User: The target is a sensor histidine kinase from Streptosporangiaceae.

Target sequence: LAPQPCLARLDDLVDQMRAAGLDVRLNVEGEPVPLPAGLDLSAYRIVQEALANTLRHAGPTGVGVTIAYRPRVLSLEILDQGPRVGRTGHGGGAGHGLIGMRERVALFQGRLSTGPLPGGGYGVRVTLPLAARVRPGEVVT

Starting binder: SIPAIVAHFRGQLPPKLRRKFDKIMREVLRLLRKYAGQGHTKKETIRLLAAFLVAYIANDKGDDTEDEKDDLFFVTHQAIFAVTDYYYRYLN

In silico complex, binder last:
Amino acid sequence: LAPQPCLARLDDLVDQMRAAGLDVRLNVEGEPVPLPAGLDLSAYRIVQEALANTLRHAGPTGVGVTIAYRPRVLSLEILDQGPRVGRTGHGGGAGHGLIGMRERVALFQGRLSTGPLPGGGYGVRVTLPLAARVRPGEVVT
Amino acid sequence: SIPAIVAHFRGQLPPKLRRKFDKIMREVLRLLRKYAGQGHTKKETIRLLAAFLVAYIANDKGDDTEDEKDDLFFVTHQAIFAVTDYYYRYLN
């Protein structure tokens, strides 16, 4: 059976993008914790879309992917080294295929920051809130 | 199957982009068979097909916006991975 996309399967995605020509470096920070399935899938799709955009706009190049598990947020950072084509400016729109990404991030009340990097290349930075539940026994005033 | 895989990804695109996706995938499938027949590994074939897709979209003279080209690229490169994996697993 084909495995479902999830962050635990990022090594498969990295292998695919390396075959396509990207020098992908994956860094995982913090203690991986189980994520809600919808959040997990969306995080995977965000990384996937960002890597595809690097390939389209920069061609073969280096790209760093950082997944950070923090107590209240999941952080995703995808920073490529292009400088072939790393800025928006075509057709009057900002998008680097990021419209679906914006909708995914908004679905989870996250934040998305994208744009050219000072030294060249393009950055995608996402934070997705993790569980904000009131624990049993806690009083919320 | 290959046709089912292609139909799956086609459905993820807005209708405006589907005719162009069909054109790209016809050439992708022709090249996939050619490269596999020439003895290329799955990884080599993926690299060659990815290069084809990058070049196709960069040289296309249609009126698509950059956002539309990014969306087309995103969906099509996934289709390439899927059809190539299927071909090498079951048909090569």
């Amino acid at each position: 059976l084909a495995p479902q996309p999830c962050l635990a399967r990022l090594d498969d995605l990295v292998d695919q993008m390396r075959a396509a020509g990207l020098d992908v470096r994956l860094n995982v920070e913090g203690e991986p914790v189980p994520l809600p399935a919808g959040l997990d899938l969306s995080a995977y799709r965000i990384v996937q879309e960002a890597l595809a955009n690097t390939l389209r706009h920069a061609g073969p190049t280096g790209v760093g992917v950082t997944i950070a598990y923090r107590p209240r947020v999941l952080s995703l950072e995808i920073l490529d080294q292009g400088p072939r084509v790393g800025r928006t400016g075509h057709g009057g729109g900002a998008g680097h295929g990021l419209i679906g990404m914006r909708e995914r991030v908004a679905l989870f009340q996250g934040r998305l920051s994208t744009g050219p990097l000072p030294g060249g290349g393009y950055g995608v930075r996402v934070t997705l809130p993790l569980a904000a539940r009131v624990r049993p026994g806690e009083v919320v005033t | 199957s290959i046709p089912a895989i292609v139909a799956h990804f086609r459905g993820q695109l807005p209708p405006k982009l589907r005719r162009k996706f069909d054109k790209i995938m016809r050439e992708v499938l022709r090249l996939l068979r050619k490269y596999a027949g020439q003895g290329h590994t799955k990884k080599e074939t993926i690299r060659l097909l990815a290069a084809f897709l990058v070049a196709y979209i960069a040289n296309d003279k249609g009126d698509d916006t950059e956002d539309e080209k990014d969306d087309l690229f995103f969906v099509t490169h996934q289709a390439i991975f899927a059809v190539t994996d299927y071909y090498y697993r079951y048909l090569n």

Advisor: All structures and binding changes here come from computational predictions, with nothing measured at the bench.

User: The starting binder is the first template, meaning the best design so far. What happens with the binder replacements Ile46Glu and Phe74Ile?

Advisor: Ile46, in helix 3, rests on target Ala19 and Ala20, and Phe74, in helix 4, on target Gln48 and Glu49. The design ranks far lower, with no reliable binding arrangement. A charge against alanines may be costly, but either replacement could be responsible.

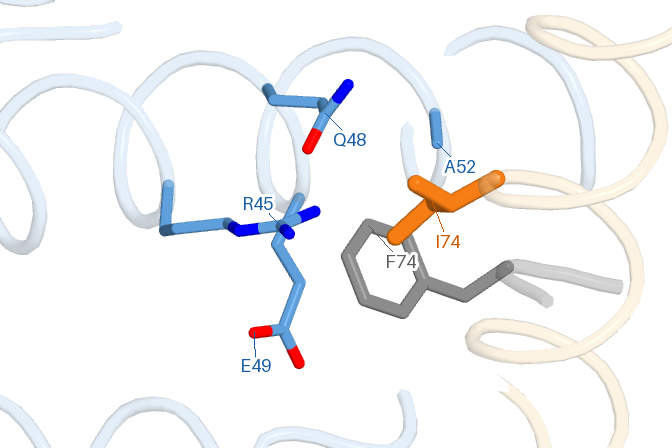
Phe74Ile is shown with the old side chain gray, the new one orange, and target Gln48, Glu49 and Ala52 blue. In every panel, a dashed line is a polar contact in that particular model; only those that persist from model to model count as bonds in the text.

User: What about Val54Arg with Leu91Gly?

Advisor: Val54, in helix 3, grazes target Leu55 and Arg56, while loop residue Leu91 has no lasting contact. The pair is predicted to improve binding and enters the template. Arg54 hydrogen-bonds to the backbone of target Leu55 and meets Gly59. Binder Gln78 gains a hydrogen bond to target Gln48, while binder Lys43 leaves target Ala19. Arginine's reach may help, though its share is not isolated.

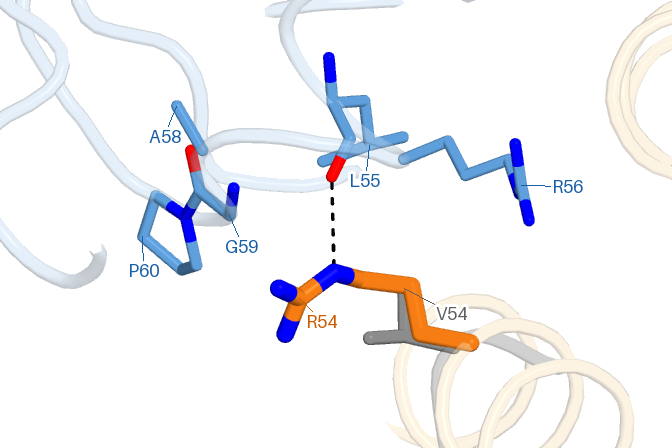
Val54Arg appears beside target Leu55, Arg56 and Gly59.

User: And Ala55Asp with Phe74Leu?

Advisor: Ala55, in helix 3, makes no consistent contact, and Phe74 now lies against target Gln48, Glu49 and Ala52. This design comes out ahead in the prediction, so both replacements are kept. Leu74 touches the same residues and perhaps fits them more easily than a rigid ring. Binder Arg47 loses a hydrogen bond to the backbone of target Ala19, so the contacts alone do not explain the gain.

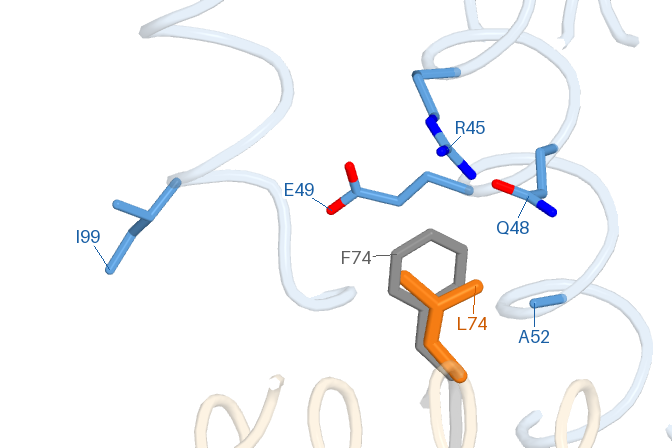
Phe74Leu is shown with target Gln48, Glu49 and Ala52.

User: How do Arg54Glu and Leu74Phe fare?

Advisor: Arg54 bonds to the target backbone at Leu55 and Arg56, and Leu74 covers target Gln48, Glu49 and Ala52. The pair is computed to be strongly unfavorable, and the binder's placement becomes uncertain. Earlier templates accommodate Phe74, which casts suspicion on glutamate, whose charge suits backbone carbonyls poorly.

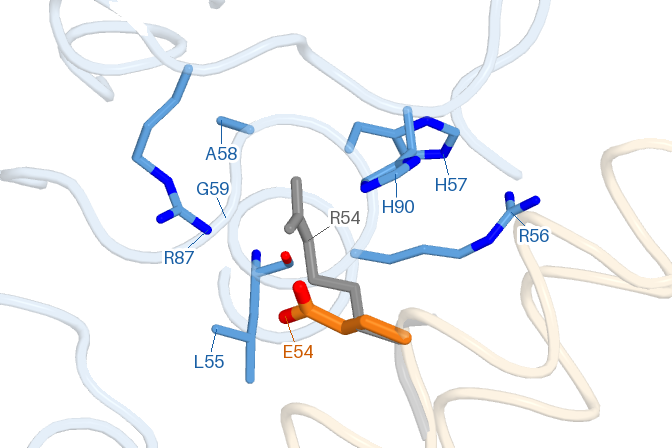
Arg54Glu is overlaid on the template's pose near target Leu55, Arg56 and Gly59.

User: What do Glu66Arg, Asp67Asn and Phe73Tyr do?

Advisor: All sit in helix 4. Glu66 forms a salt bridge with target Arg56, Asp67 touches target Ile99, and Phe73 lies across target Ala52, Leu55 and Arg56. The design ranks far lower and yields no dependable complex. Turning a salt bridge into two facing arginines is a plausible cause.

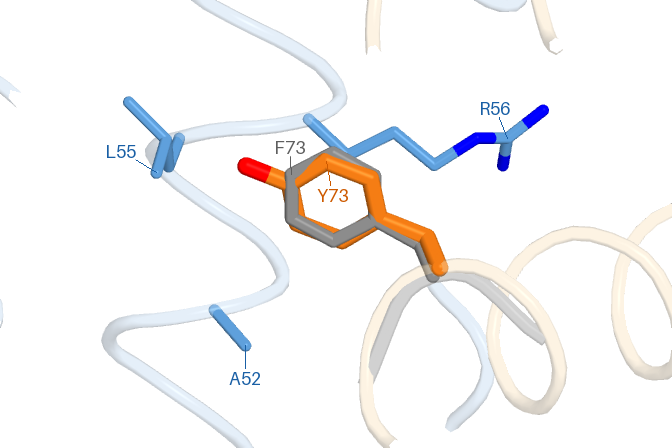
Phe73Tyr is overlaid on the template's pose beside target Ala52, Leu55 and Arg56.

User: What about Lys43Met, Lys69Asp and Asp70Leu?

Advisor: Lys43, in helix 3, touches target Ala19 in this template. In helix 4, Lys69 lies against the like-charged target Arg56, while Asp70 salt-bridges that arginine and hydrogen-bonds to target His57 and the Gly97 backbone. These replacements are predicted to impair binding. Met43 keeps its neighbor, Asp69 only brushes the arginine, and Leu70 leans on target Glu49 and Asn53. Losing the polar bonds at 70 probably matters, although contacts also change elsewhere.

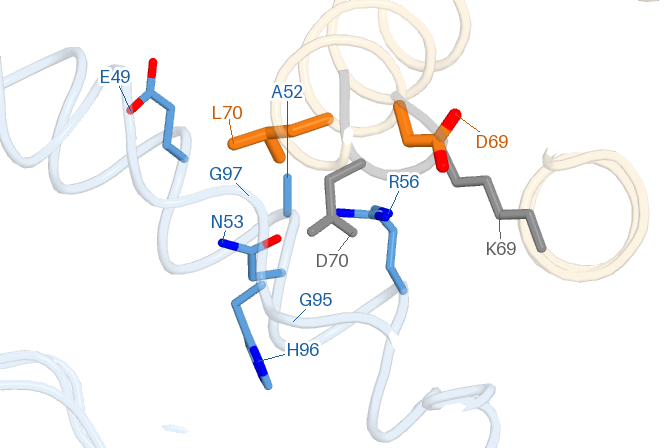
Asp70Leu and Lys69Asp appear with target Glu49, Asn53, Arg56 and Gly97.

User: And Glu66Lys, Asp67Ala and Phe73Gln?

Advisor: Glu66 pairs with target Arg56, Asp67 meets target Ile99, and Phe73 covers target Ala52, Leu55 and Arg56. The design comes out far behind in the prediction, without a settled placement. Charge reversal and loss of the aromatic surface could both contribute.

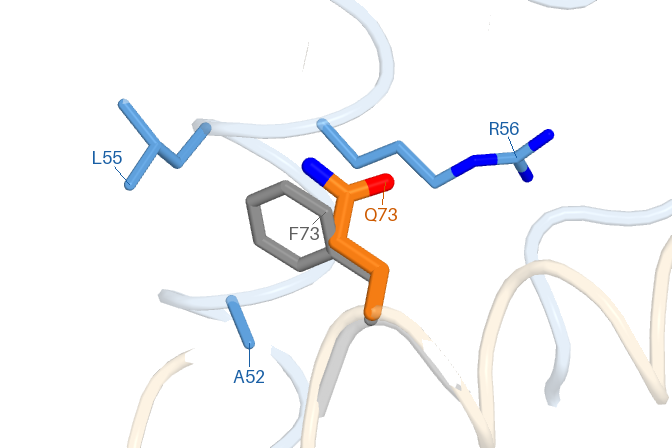
Phe73Gln is superimposed on the template's pose near target Ala52, Leu55 and Arg56.

User: How about Arg47Lys with Glu66Val?

Advisor: Arg47, in helix 3, skims target Ala19, Ala20 and Gly21, and Glu66 holds target Arg56. The pair is predicted to impair binding severely, leaving no trustworthy complex. Since the replacement at 47 preserves charge at a light contact, Val66 is the likelier cause: it removes the salt bridge and is less suited to a helix.

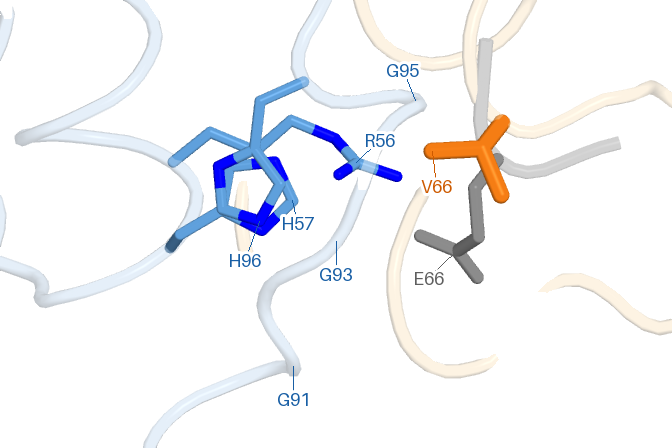
Glu66Val is shown near target Arg56, His57 and His96.

User: What follows from Glu66Tyr, Asp67Ala and Phe73Tyr?

Advisor: The old residues again meet the target at Arg56, at Ile99, and across Ala52, Leu55 and Arg56, respectively. The design ranks far lower, and its contacts cannot be assigned reliably. Loss of binder Glu66 is a recurring suspect, though never a lone change.

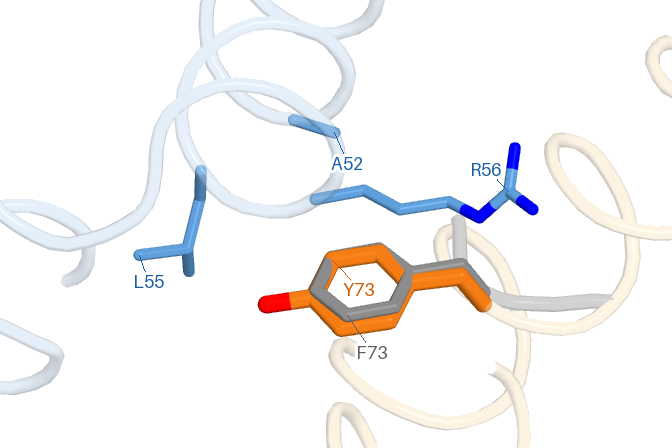
Phe73Tyr is laid onto the template's pose with target Ala52, Leu55 and Arg56.

User: And Ala50Leu, Asp67Asn and Lys69Thr?

Advisor: Ala50, in helix 3, sits against target Ala20, Asp67 against target Ile99, and Lys69 against target Arg56. The combination is computed to be highly unfavorable, with no clear docking arrangement. Leucine may crowd the close approach between the alanines, but the other replacements could matter too.

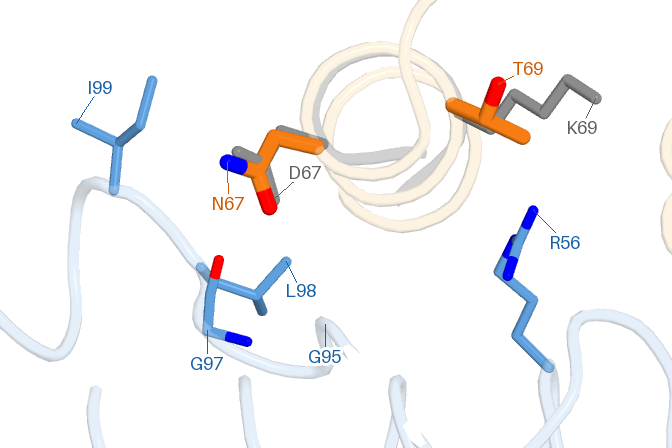
Asp67Asn and Lys69Thr appear with target Arg56, Gly97 and Ile99.

User: What about Ile46Trp, Phe73Asp and His77Phe?

Advisor: Ile46 touches target Ala19 and Ala20, and Phe73 target Ala52, Leu55 and Arg56. His77, in helix 4, meets target Met17, Ala20 and Leu55. This design falls far behind in the prediction and has no convincing placement. Extra bulk at 46 or a charge on the largely nonpolar patch under 73 could explain it.

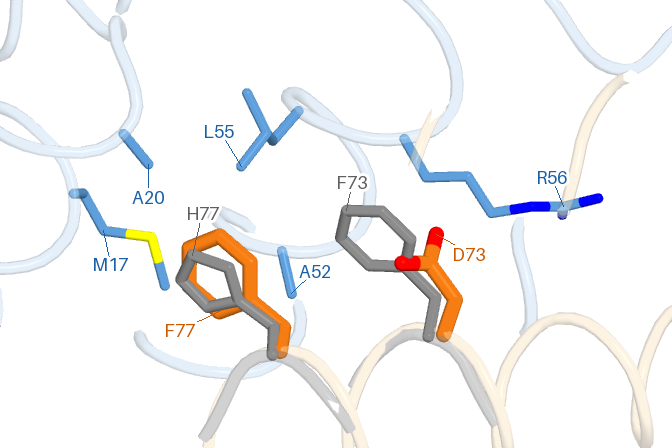
His77Phe and Phe73Asp are overlaid on the template's pose near target Met17, Ala52 and Leu55.

User: How do Arg19Lys, His40Lys and His77Leu fare?

Advisor: Binder Arg19, in helix 2, and His40, in a loop, have no stable target contacts, while His77 meets target Met17, Ala20 and Leu55. The design ranks far higher and becomes the template. Leu77 rests on target Met17, and binder Phe81 gains contact with target Met17 and Ala20. Leucine plausibly suits this hydrophobic patch better than polar histidine, although the lysines may contribute.

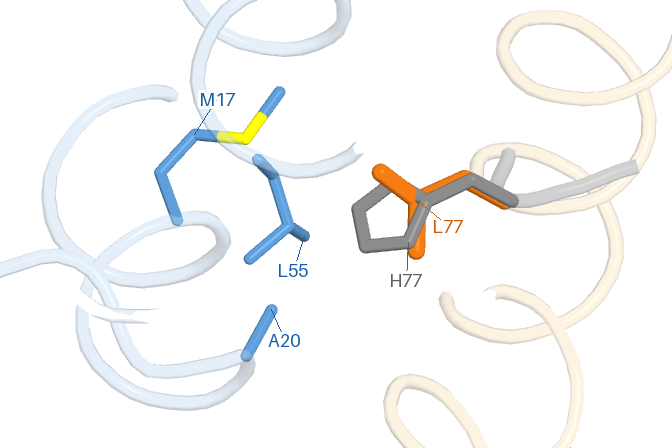
His77Leu is shown with target Met17, Ala20 and Leu55.

User: What do Lys43Leu, Glu66Ala and Gln78Ala do?

Advisor: Lys43 touches target Ala19, Glu66 pairs with target Arg56, and Gln78, in helix 4, hydrogen-bonds to target Gln48. Together they are predicted to impair binding. Leu43 retains its contact, but Ala66 has no regular partner and Ala78 hardly reaches the glutamine. Binder Lys69 also leaves target Arg56. The missing polar bonds are the likely cost.

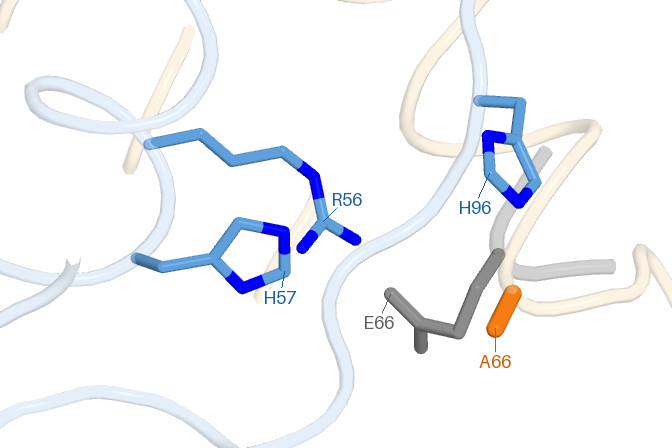
Glu66Ala appears near target Arg56, His57 and His96.

User: And Phe73Leu, Leu74Val and Phe81Tyr?

Advisor: Along helix 4, Phe73 covers target Ala52, Leu55 and Arg56, Leu74 target Gln48, Glu49 and Ala52, and Phe81 target Gln16, Met17 and Ala20. The design ranks far lower, and the binder shifts. Leu73 keeps its partners, but Val74 reaches only target Gln48, and Tyr81 moves to target Ala19. Smaller side chains and an added hydroxyl may together disturb the hydrophobic fit.

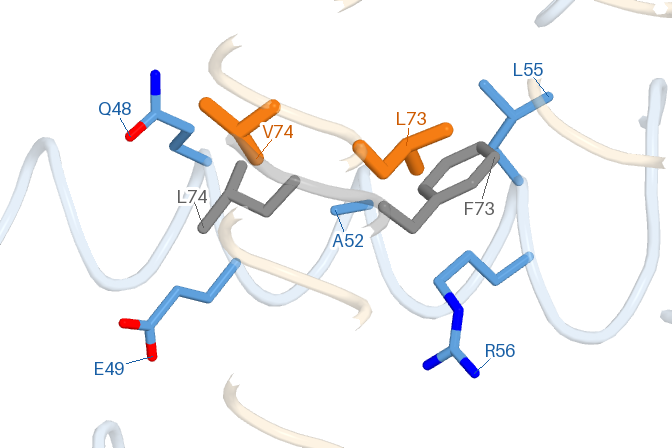
Phe73Leu and Leu74Val are shown with target Gln48, Ala52, Leu55 and Arg56.

User: What about Lys69Leu, Leu74Arg and Gln78Met?

Advisor: Lys69 borders target Arg56, Leu74 covers target Gln48, Glu49 and Ala52, and Gln78 bonds to that same Gln48. Predicted binding is essentially unchanged, so the template stays. Leu69 grazes its partner, Met78 substitutes packing for the hydrogen bond, and Arg74 keeps leucine's contacts despite approaching target Arg45. Covering the patch may matter more at 74 than being uncharged, or the effects may cancel.

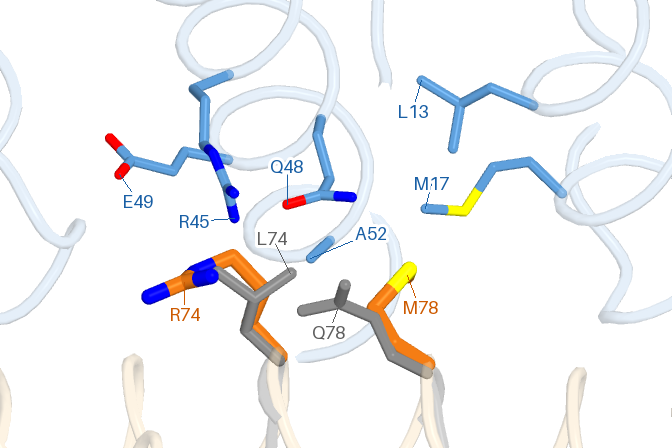
Leu74Arg and Gln78Met appear with target Arg45, Gln48, Glu49 and Ala52.

User: How about Lys43Arg with Arg47Gln?

Advisor: Lys43 touches target Ala19, and Arg47 target Gly21. The design ranks about level and is not carried forward. Arg43 adds contact with target Arg18, while Gln47 just brushes target Ala19, suggesting that these positions have some latitude.

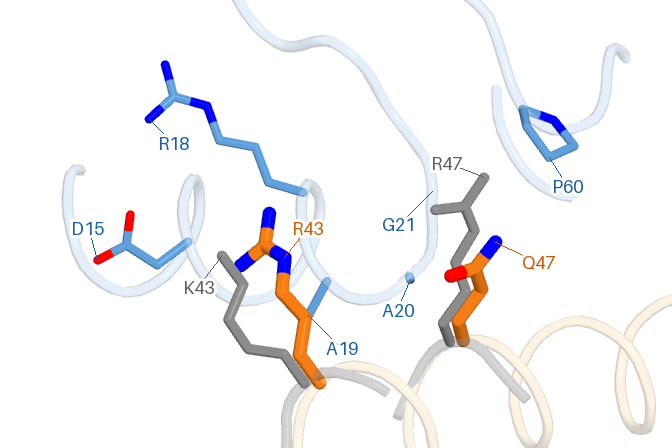
Arg47Gln and Lys43Arg are shown near target Arg18, Ala19 and Gly21.

User: And Lys43Gln, Lys69Pro and Leu74Met?

Advisor: The lysines meet target Ala19 and Arg56, respectively, and Leu74 spans target Gln48, Glu49 and Ala52. The set is computed to be unfavorable. Gln43 and Pro69 keep those neighbors, but Met74 loses target Gln48. Binder Asp67 parts from target Gly97, and binder Asp70 loses its bond to target His57, possibly because proline distorts helix 4 between them.

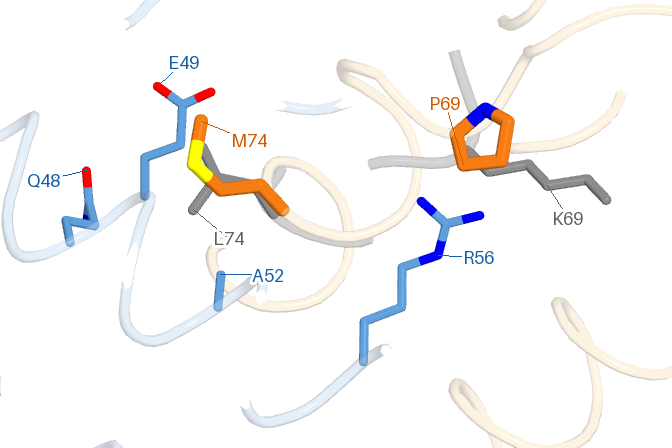
Leu74Met and Lys69Pro appear with target Gln48, Glu49, Ala52 and Arg56.

User: What happens with Asp70Ser and Phe73Tyr?

Advisor: Asp70 bonds to target Arg56, His57 and Gly97, and Phe73 covers target Ala52, Leu55 and Arg56. The prediction comes out about even, leaving the template in place. Ser70 hydrogen-bonds to target Arg56 and the Gly97 backbone, and Tyr73 preserves the ring's contacts. Binder Arg54 and Asp67 gain bonds to the target backbone, which may offset the lost salt bridge. Tyrosine thus seems an unlikely cause of the earlier drops.

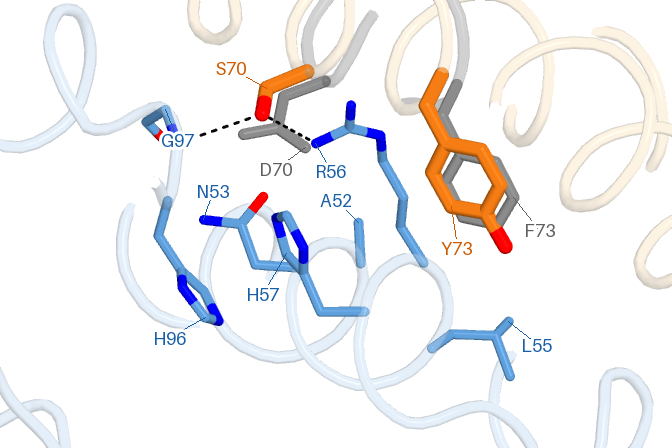
Asp70Ser and Phe73Tyr are shown with target Leu55, Arg56, His57 and Gly97.

User: What about Arg54Ile with Gly91Asn?

Advisor: Arg54 bonds to the backbone of target Leu55 and Arg56 and touches Gly59, while binder Gly91 has no persistent contact. The pair is computed to be roughly neutral and is not adopted. Ile54 rests against target Leu55, and Asn91 finds no partner. Nonpolar packing can apparently stand in for arginine's hydrogen bonds.

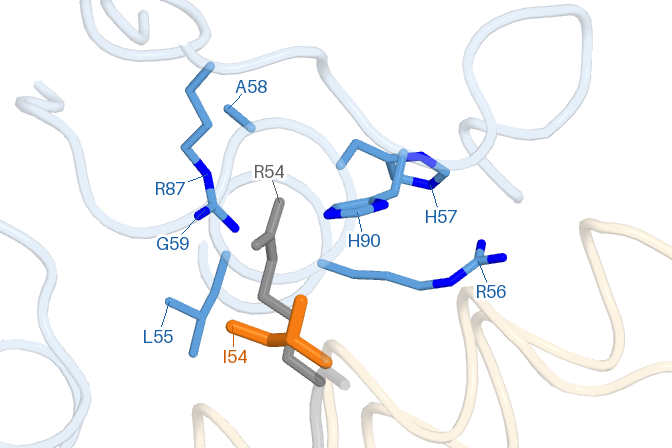
Arg54Ile appears beside target Leu55, Arg56 and Gly59.

User: Which design is best overall?

Advisor: It is the template carrying Arg19Lys, His40Lys, Val54Arg, Ala55Asp, Phe74Leu, His77Leu and Leu91Gly. It ranks far higher than the start, and its interface is predicted with confidence.

Final binder: SIPAIVAHFRGQLPPKLRKKFDKIMREVLRLLRKYAGQGKTKKETIRLLAAFLRDYIANDKGDDTEDEKDDLFLVTLQAIFAVTDYYYRYGN

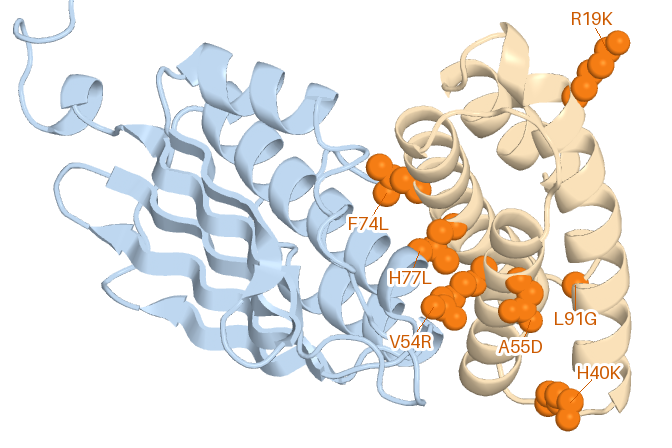
The whole complex shows the target in pale blue, the binder in pale orange, and side chains that differ from the start as orange spheres.

User: What does this target want from a binder?

Advisor: The predictions favor a hydrophobic face on binder helix 4: an aromatic ring at 73 over target Ala52, Leu55 and Arg56, leucine at 74 across target Gln48, Glu49 and Ala52, and Leu77 and Phe81 around target Met17. Beside that face, they favor binder Glu66 paired with target Arg56, and a hydrogen-bonding residue at 70, aspartate or serine. Position 78 can meet target Gln48 with glutamine or, in one combination, methionine.

On helix 3, they favor keeping Ile46 and Ala50 against the target's alanines, with arginine or isoleucine at 54. Positions 43 and 47 appear more forgiving.

Because the replacements come in groups, the warnings are inferences. The predictions argue against losing Glu66, placing an acid at 46, 54 or 73, enlarging 46 or 50, putting leucine at 70 or proline at 69, and shrinking 73 and 74 while adding a hydroxyl at 81.